# Designing a minibinder for engulfment and cell motility protein 2-like

The target is engulfment and cell motility protein 2-like from Euteleostomi, possibly a single domain of it.

Target sequence: MPPPPPPPDIVKVAVEWPGANAQLLEFDQKRPLVSIIKEVCDGWSLPNPEYYTLRYADGAQLYITEQTRGDIKNGTILQLAVSPVGLG

Starting binder sequence: SNMSRKEVRKESKKLMKKAIKIYLKAGVVDERIAKVLQRALDDPLFGKGVDKNEKMIRKALAQKDKNKIPPQLFSILLPIAAEIKKANQ

A model of the two together, with the target as the first chain:
């Protein structure tokens, strides 16, 4: 019996920002979160990715962390938000 | 374009005041950040940032749907808000 294939490291997500078209992007579980946040910011011409973080859209007040990122699946809808810590 | 620089600054400020309320309701910013962003709109650096990005801002302001919020305006505002917050610590 052959072993099951490894789970995909890459999932397709949508990222939202109010008043803008949502971005569809690949969420690679092996990329640093800061790199993914920069990609999202670049898509909306937002400099200073350090000011932002990702959270679940329409969900509880849960920010995506390195510990929780593994729960993200194909079709997950995220929101770019201003990081409370990022503004100091 | 028919809008003067002064009118572009004024329209940008109006739009961003609306946007901050929308962002707060959507959870993009919290109440503390929203307050600092409102103060940043009155900082002279906001108007200077609008002037510096005039072509892009004029294009964004010409959008038919006024509920569409140009990210460029928000991106001008955030560094100013960060400096205001830092100064209050």
């Amino acid at each position: 019996m052959p072993p099951p294939p490894p789970p995909p490291d890459i999932v397709k997500v949508a990222v939202e920002w109010p008043g803008a078209n949502a971005q569809l992007l690949e969420f690679d579980q092996k990329r640093p979160l800061v790199s993914i946040i920069k990609e999202v910011c670049d898509g909306w011409s937002l400099p200073n990715p350090e000011y932002y973080t990702l959270r679940y859209a329409d969900g509880a007040q849960l920010y995506i962390t390195e510990q929780t990122r593994g729960d993200i699946k194909n079709g997950t809808i995220l929101q770019l938000a201003v990081s409370p810590v990022g503004l100091g | 374009s028919n809008m003067s620089r002064k009118e572009v600054r004024k329209e940008s400020k109006k739009l961003m005041k609306k946007a901050i309320k929308i962002y707060l309701k959507a959870g993009v910013v919290d109440e503390r950040i929203a307050k600092v962003l409102q103060r940043a709109l009155d900082d002279p650096l906001f108007g200077k940032g609008v002037d510096k990005n005039e072509k892009m801002i004029r294009k964004a302001l010409a959008q038919k749907d006024k509920n569409k919020i140009p990210p460029q305006l928000f991106s001008i505002l955030l560094p100013i808000a960060a400096e205001i917050k830092k100064a209050n610590q």

Every structure and binding outcome here comes from computation, and none is measured.

## Design 1: Leu78Trp

In the starting design, the first parent, Leu78 of helix 4 nestles against the target's Tyr51, Tyr52, Val82 and Leu87. With tryptophan in its place, predicted affinity falls sharply.

The indole reaches the same residues, but binder Ala82 loses contact with target Tyr51. This hydrophobic site probably suits leucine's size, and a larger ring may crowd its neighbours. The parent is kept.

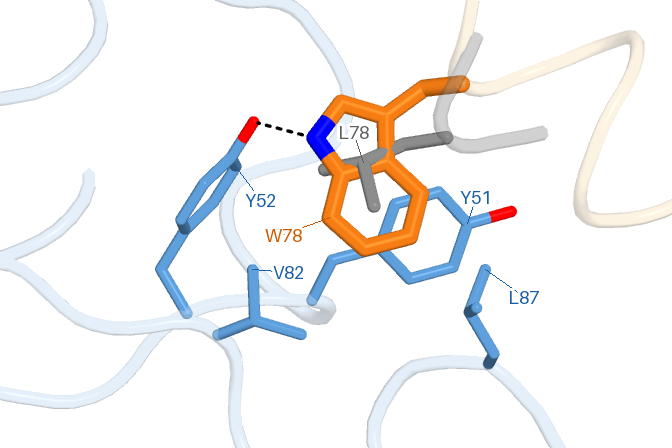
Leu78Trp beside target Tyr51, Tyr52, Val82 and Leu87, with the old side chain gray, the new one orange and the target's residues blue. Dashes in these pictures mark polar contacts in a single prediction; the text counts only contacts that most of the models share.

## Design 2: Val28Tyr and Phe74Tyr

The binder's loop residue Val28 touches target Trp17, Pro18 and Gln79 and forms a backbone hydrogen bond with target Val82. Phe74, in helix 4, meets target Trp17, Tyr52 and Val82. Making both tyrosine is predicted to diminish binding greatly.

No reliable bound arrangement emerges, and the parent stays. Bulk at position 28 could disturb the backbone pairing, or the hydroxyl at 74 could lack a partner.

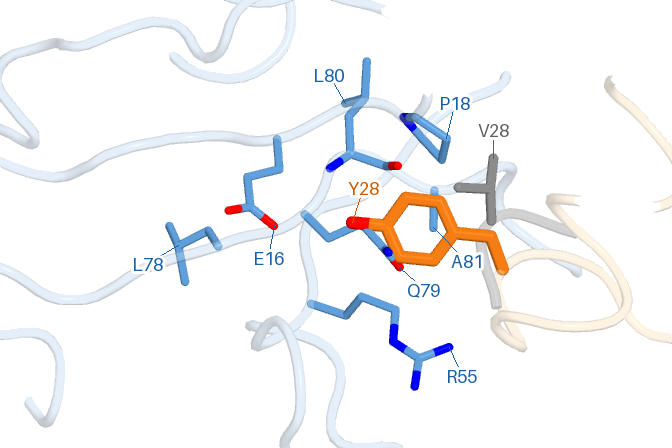
Val28Tyr, overlaid on the parent's pose, near target Glu16, Pro18, Arg55 and Gln79.

## Design 3: Tyr23Gln, Val28Asp, Pro79Ala and Ala82Lys

Tyr23, in binder helix 1, hydrogen-bonds to target Trp17 and, like Val28, rests against Trp17 and Pro18. The binder's Pro79 and Ala82 both touch target Tyr51. After the four mutations, predicted affinity decreases steeply.

The model cannot place this binder with confidence, so it is set aside. Polar and charged groups may suit these largely nonpolar surfaces poorly, though no single mutation can be blamed.

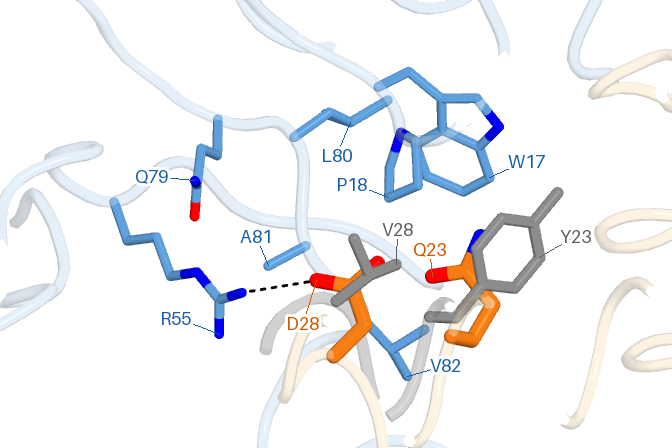
Val28Asp and Tyr23Gln near target Trp17, Pro18, Arg55 and Val82.

## Design 4: Val29Phe and Ser75Leu

Binder Val29, in the loop, contacts target Val82, while Ser75 of helix 4 lies against target Leu46 and Pro47. With both enlarged, the design is far less likely to bind, by the model.

Its docking is uncertain, and the parent remains. Added hydrophobic surface helps only where it fits, and one or both sites may lack room.

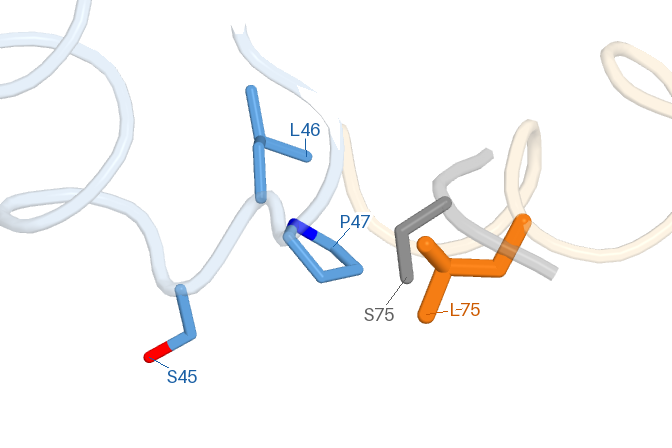
Ser75Leu beside target Ser45, Leu46 and Pro47.

## Design 5: Tyr23Val, Ile33Tyr, Phe74Met and Pro79Trp

Binder Ile33, in helix 2, touches target Val82 and Leu87. It changes along with Tyr23 and Phe74, which both contact target Trp17, and Pro79, which meets target Tyr51. Predicted affinity falls.

Tyr33 keeps isoleucine's partners, but Val23 only grazes Trp17, Met74 retains Trp17 while losing Tyr52 and Val82, and Trp79 merely brushes Asn48 and Tyr51. Thinner packing at several sites plausibly explains the decline. The parent is retained.

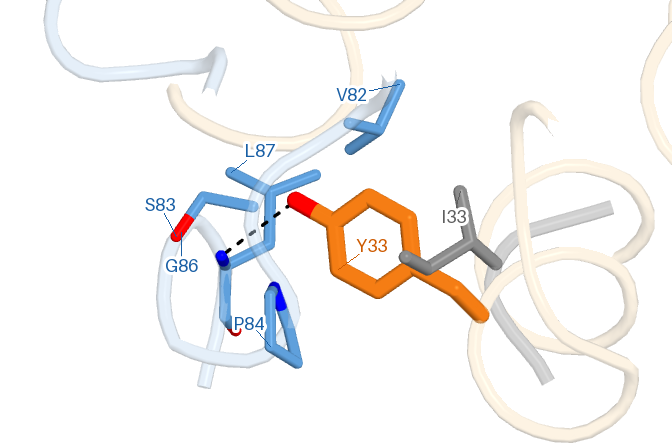
Ile33Tyr beside target Val82, Ser83, Pro84, Gly86 and Leu87.

## Design 6: Val29Ala and Leu78Gln

These mutations shorten binder Val29, which touches target Val82, and put an amide in place of Leu78, which sits among target Tyr51, Tyr52, Val82 and Leu87. Together they are predicted to diminish binding severely.

No dependable complex is modelled, and neither mutation is kept. Both probably weaken the hydrophobic cover over target Val82, although their effects cannot be separated.

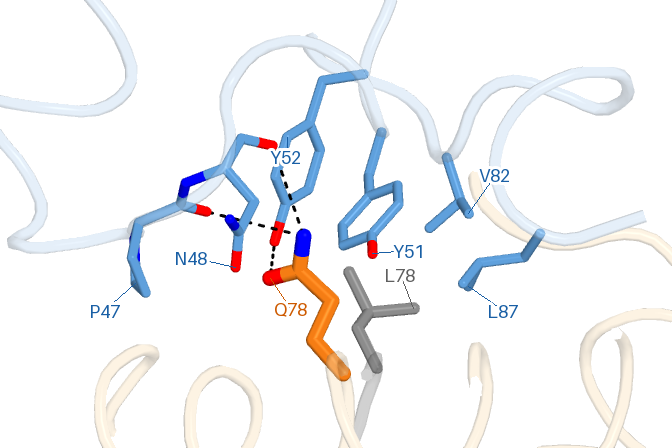
Leu78Gln among target Tyr51, Tyr52, Val82 and Leu87.

## Design 7: Tyr23Leu

Here the only change is to binder Tyr23, which lies against target Trp17 and Pro18 and hydrogen-bonds to the tryptophan. Predicted affinity decreases markedly.

The binding mode becomes uncertain, and the parent stands. Leucine lacks both the hydroxyl and the flat ring, which probably complements tryptophan and proline well. Yet design 5 still docks with valine here, so tyrosine appears favoured without being indispensable.

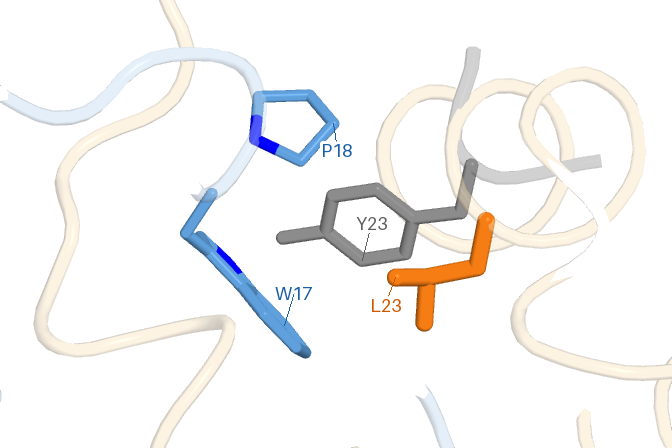
Tyr23Leu, overlaid on the parent's pose, beside target Trp17 and Pro18.

## Design 8: Lys68Gln and Ser75Leu

Lys68, in binder helix 4, hydrogen-bonds to target Asn21, and Ser75 adjoins target Leu46 and Pro47. The model finds the double mutant much less likely to bind.

Without a trustworthy placement, the design is dropped. Ser75Leu also appears in design 4, which casts suspicion on bulk at this position, but in neither case is it tested alone.

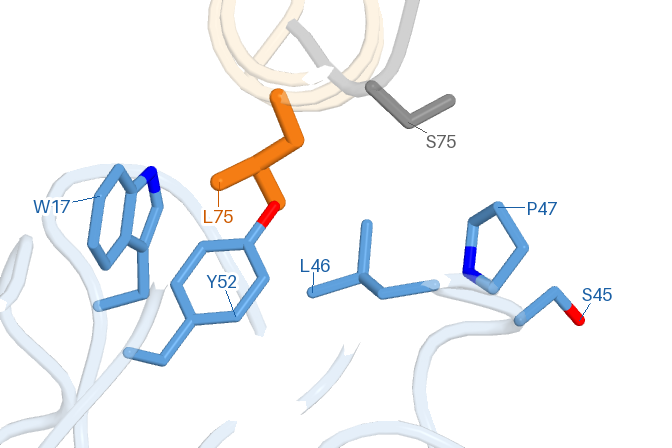
Ser75Leu near target Trp17, Leu46, Pro47 and Tyr52.

## Design 9: Gln72Ile and Pro79Ala

In binder helix 4, Gln72 has no lasting contact with the target, whereas Pro79 leans on target Tyr51. With isoleucine and alanine in their places, predicted affinity rises.

Ile72 meets target Pro47, while Ala79 only skims Tyr51. Elsewhere, binder Arg32 gains a hydrogen bond to the backbone of target Gly86, binder Val36 reaches Leu87, and binder Pro71 reaches Trp17. These gains seem to outweigh the contacts that binder Ser75 and Ala82 lose. Both mutations pass into the new parent, with neither proven responsible.

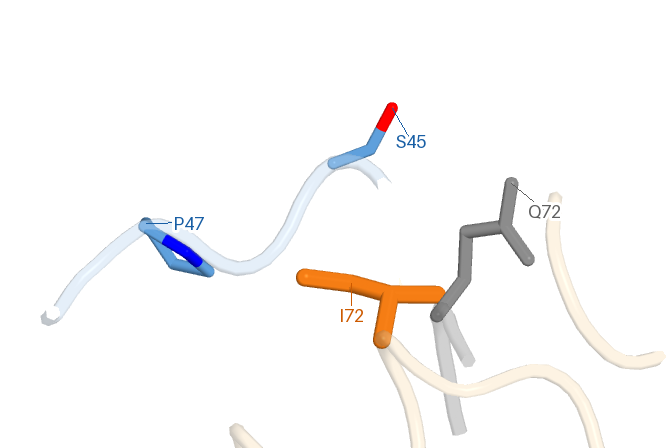
Gln72Ile beside target Ser45 and Pro47.

## Design 10: Tyr23Ile, Ile33Lys, Lys68Glu and Leu78Gln

In this parent, Tyr23 still meets target Trp17 and Pro18, Ile33 touches target Val82, Gly86 and Leu87, and Lys68 grazes target Gly19. Binder Leu78 contacts target Tyr51, Tyr52 and Val82. Replacing all four makes predicted affinity fall a long way.

The model settles on no convincing arrangement, and the parent is unchanged. Losing the ring at 23 and the nonpolar side chain at 78 are plausible causes, echoing designs 7 and 6.

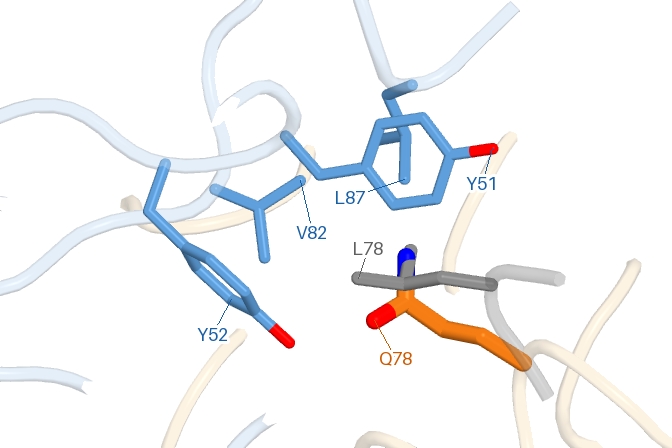
Leu78Gln beside target Tyr51, Tyr52, Val82 and Leu87.

## Design 11: Val28Tyr and Ser75Trp

Binder Val28 touches target Trp17 and Pro18 while pairing with the backbone of target Val82. Ser75 lightly brushes target Leu46, Pro47, Tyr51 and Tyr52. Installing aromatic rings at both positions is predicted to diminish binding substantially.

The complex cannot be modelled with confidence, so the parent stays. Serine's light contacts need not imply room for an indole, and tyrosine may also crowd the loop.

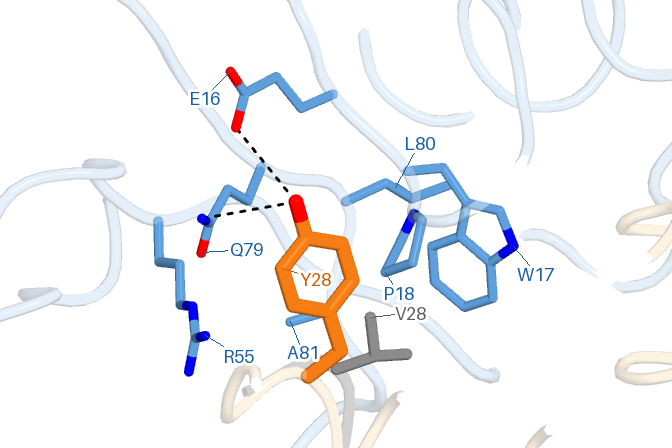
Val28Tyr near target Glu16, Trp17, Pro18, Arg55 and Gln79.

## Design 12: Val28Ser and Ser75Val

The same binder positions now exchange residues: Val28, against target Trp17 and Pro18, becomes serine, and Ser75, near target Leu46 and Pro47, becomes valine. Predicted affinity decreases sharply.

Docking is again unresolved, and the exchange is discarded. Serine may offer too little nonpolar surface at 28, while valine's branching may fit poorly at 75.

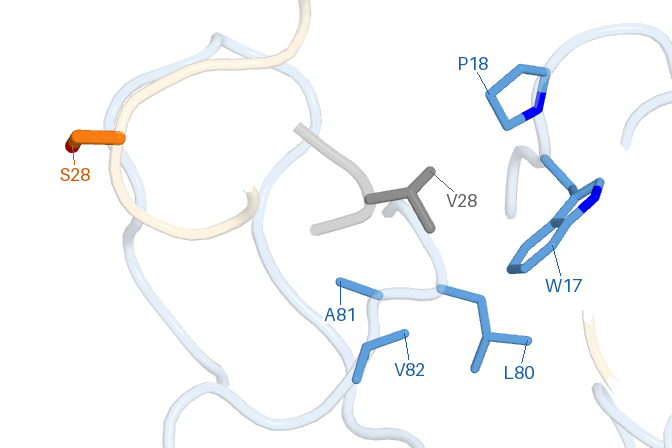
Val28Ser, overlaid on the parent's pose, near target Trp17, Pro18 and Val82.

## Design 13: Pro71Met

Pro71, in binder helix 4, contacts the target's Trp17, Trp44 and Leu46. Methionine here is predicted to boost binding.

Met71 keeps those partners and adds target Ala20, suggesting that its longer, flexible side chain fills the hydrophobic site more completely. Binder Leu37 also gains contact with target Leu87, and binder Met56 with Pro47. Binder Ile72 leaves Pro47, and Tyr23 loses its hydrogen bond to Trp17, so that bond seems dispensable. This design becomes the parent.

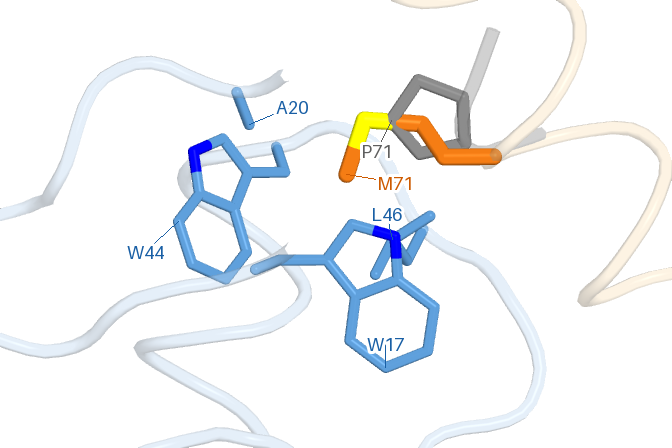
Pro71Met among target Trp17, Ala20, Trp44 and Leu46.

## Design 14: Val29Thr, Lys68Ala, Phe74Tyr and Ser75Phe

Binder Val29 and Phe74 touch target Val82, Phe74 also meets Trp17, and Lys68 skims target Trp44 and Ser45. Binder Ser75 now lies against target Pro47 and Tyr52, hydrogen-bonding to Tyr52, Asn48 and the Pro47 backbone. With all four replaced, the binder is far less likely to bind, by the model.

No clear binding mode appears, and the parent is kept. Phenylalanine cannot supply serine's side-chain hydrogen bonds, and the new hydroxyls at 29 and 74 may also be costly.

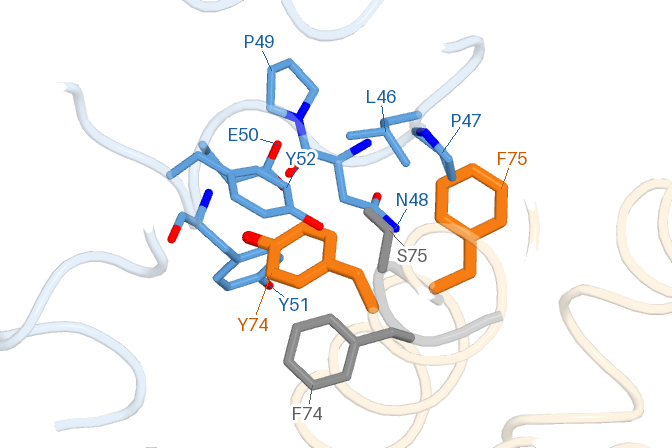
Ser75Phe and Phe74Tyr, overlaid on the parent's pose, near target Leu46, Pro47, Asn48, Tyr51 and Tyr52.

## Design 15: Ile33Gln

Binder Ile33 currently rests against target Val82 and Pro84. When it becomes glutamine, predicted affinity holds about steady.

Gln33 touches target Val82 and Leu87 and hydrogen-bonds to the Ser83 backbone. Binder Arg32 gains a bond to the Leu87 backbone, but binder Val36 and Lys85 lose their links to Leu87, and Ser75 its bond to Pro47. Gains and losses apparently cancel, and the parent remains.

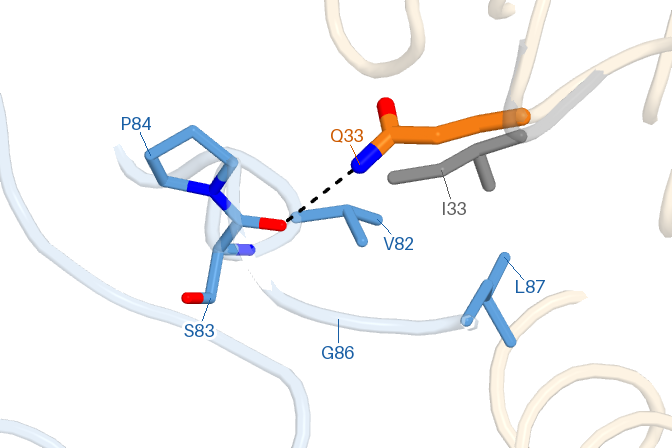
Ile33Gln beside target Val82, Ser83, Pro84, Gly86 and Leu87.

## Design 16: Leu24Lys, Ile33Gln, Ile72Gln and Ala79Pro

Leu24, in binder helix 1, makes no consistent target contact. Binder Ile33 touches target Val82 and Pro84, Ile72 touches Ser45, and Ala79 grazes Asn48 and Tyr51. With these four changed, and positions 72 and 79 thus back to their starting residues, predicted affinity increases.

Gln33 hydrogen-bonds to the backbone of target Ser83 and Gly86, Gln72 to that of Trp44, and Pro79 sits more firmly against Asn48 and Tyr51. Binder Tyr23 regains its bond to Trp17. Lys24 stays clear of the target, so contacts reveal no role for it. Since Ile33Gln alone is neutral, the gain probably needs at least one of the other mutations. All four are carried forward.

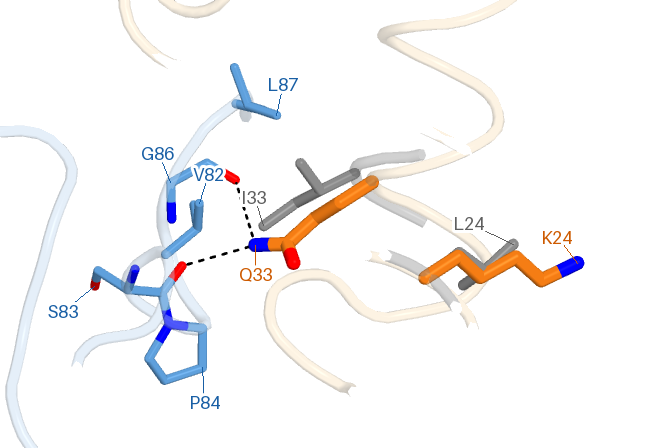
Ile33Gln and Leu24Lys, shown with target Val82, Ser83, Pro84, Gly86 and Leu87.

## What the predictions favour

Design 16 is the best overall, with a confidently modelled interface and predicted affinity far above that of the start. Its net mutations are Leu24Lys, Ile33Gln and Pro71Met.

Final binder sequence: SNMSRKEVRKESKKLMKKAIKIYKKAGVVDERQAKVLQRALDDPLFGKGVDKNEKMIRKALAQKDKNKIPMQLFSILLPIAAEIKKANQ

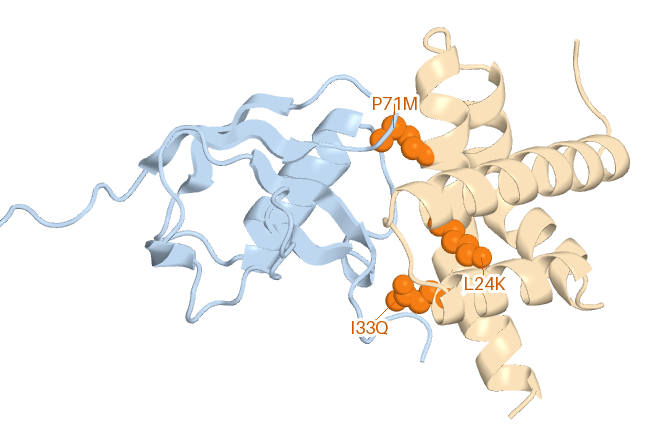
The whole final complex, with the target pale blue, the binder pale orange and side chains that differ from the start as orange spheres.

The predictions favour a closely fitted hydrophobic centre. Binder position 71 benefits from a flexible nonpolar side chain, methionine, among target Trp17, Ala20, Trp44 and Leu46. Position 78 prefers leucine to tryptophan against target Tyr51, Tyr52 and Val82, and position 23 prefers tyrosine to leucine against Trp17 and Pro18. Single mutations support each of these choices.

Combined mutations suggest, less firmly, keeping compact valines at binder positions 28 and 29, phenylalanine at 74 and a small hydrogen-bonding serine at 75. Around this centre, binder Arg32, Gln33 and Gln72 suit the target's accessible backbone, though positions 33, 72 and 79 tolerate alternatives. The changes to avoid, on these predictions, are extra bulk at 28, 75 or 78, loss of the ring at 23, and polar or charged replacements for the nonpolar residues at the centre of the interface.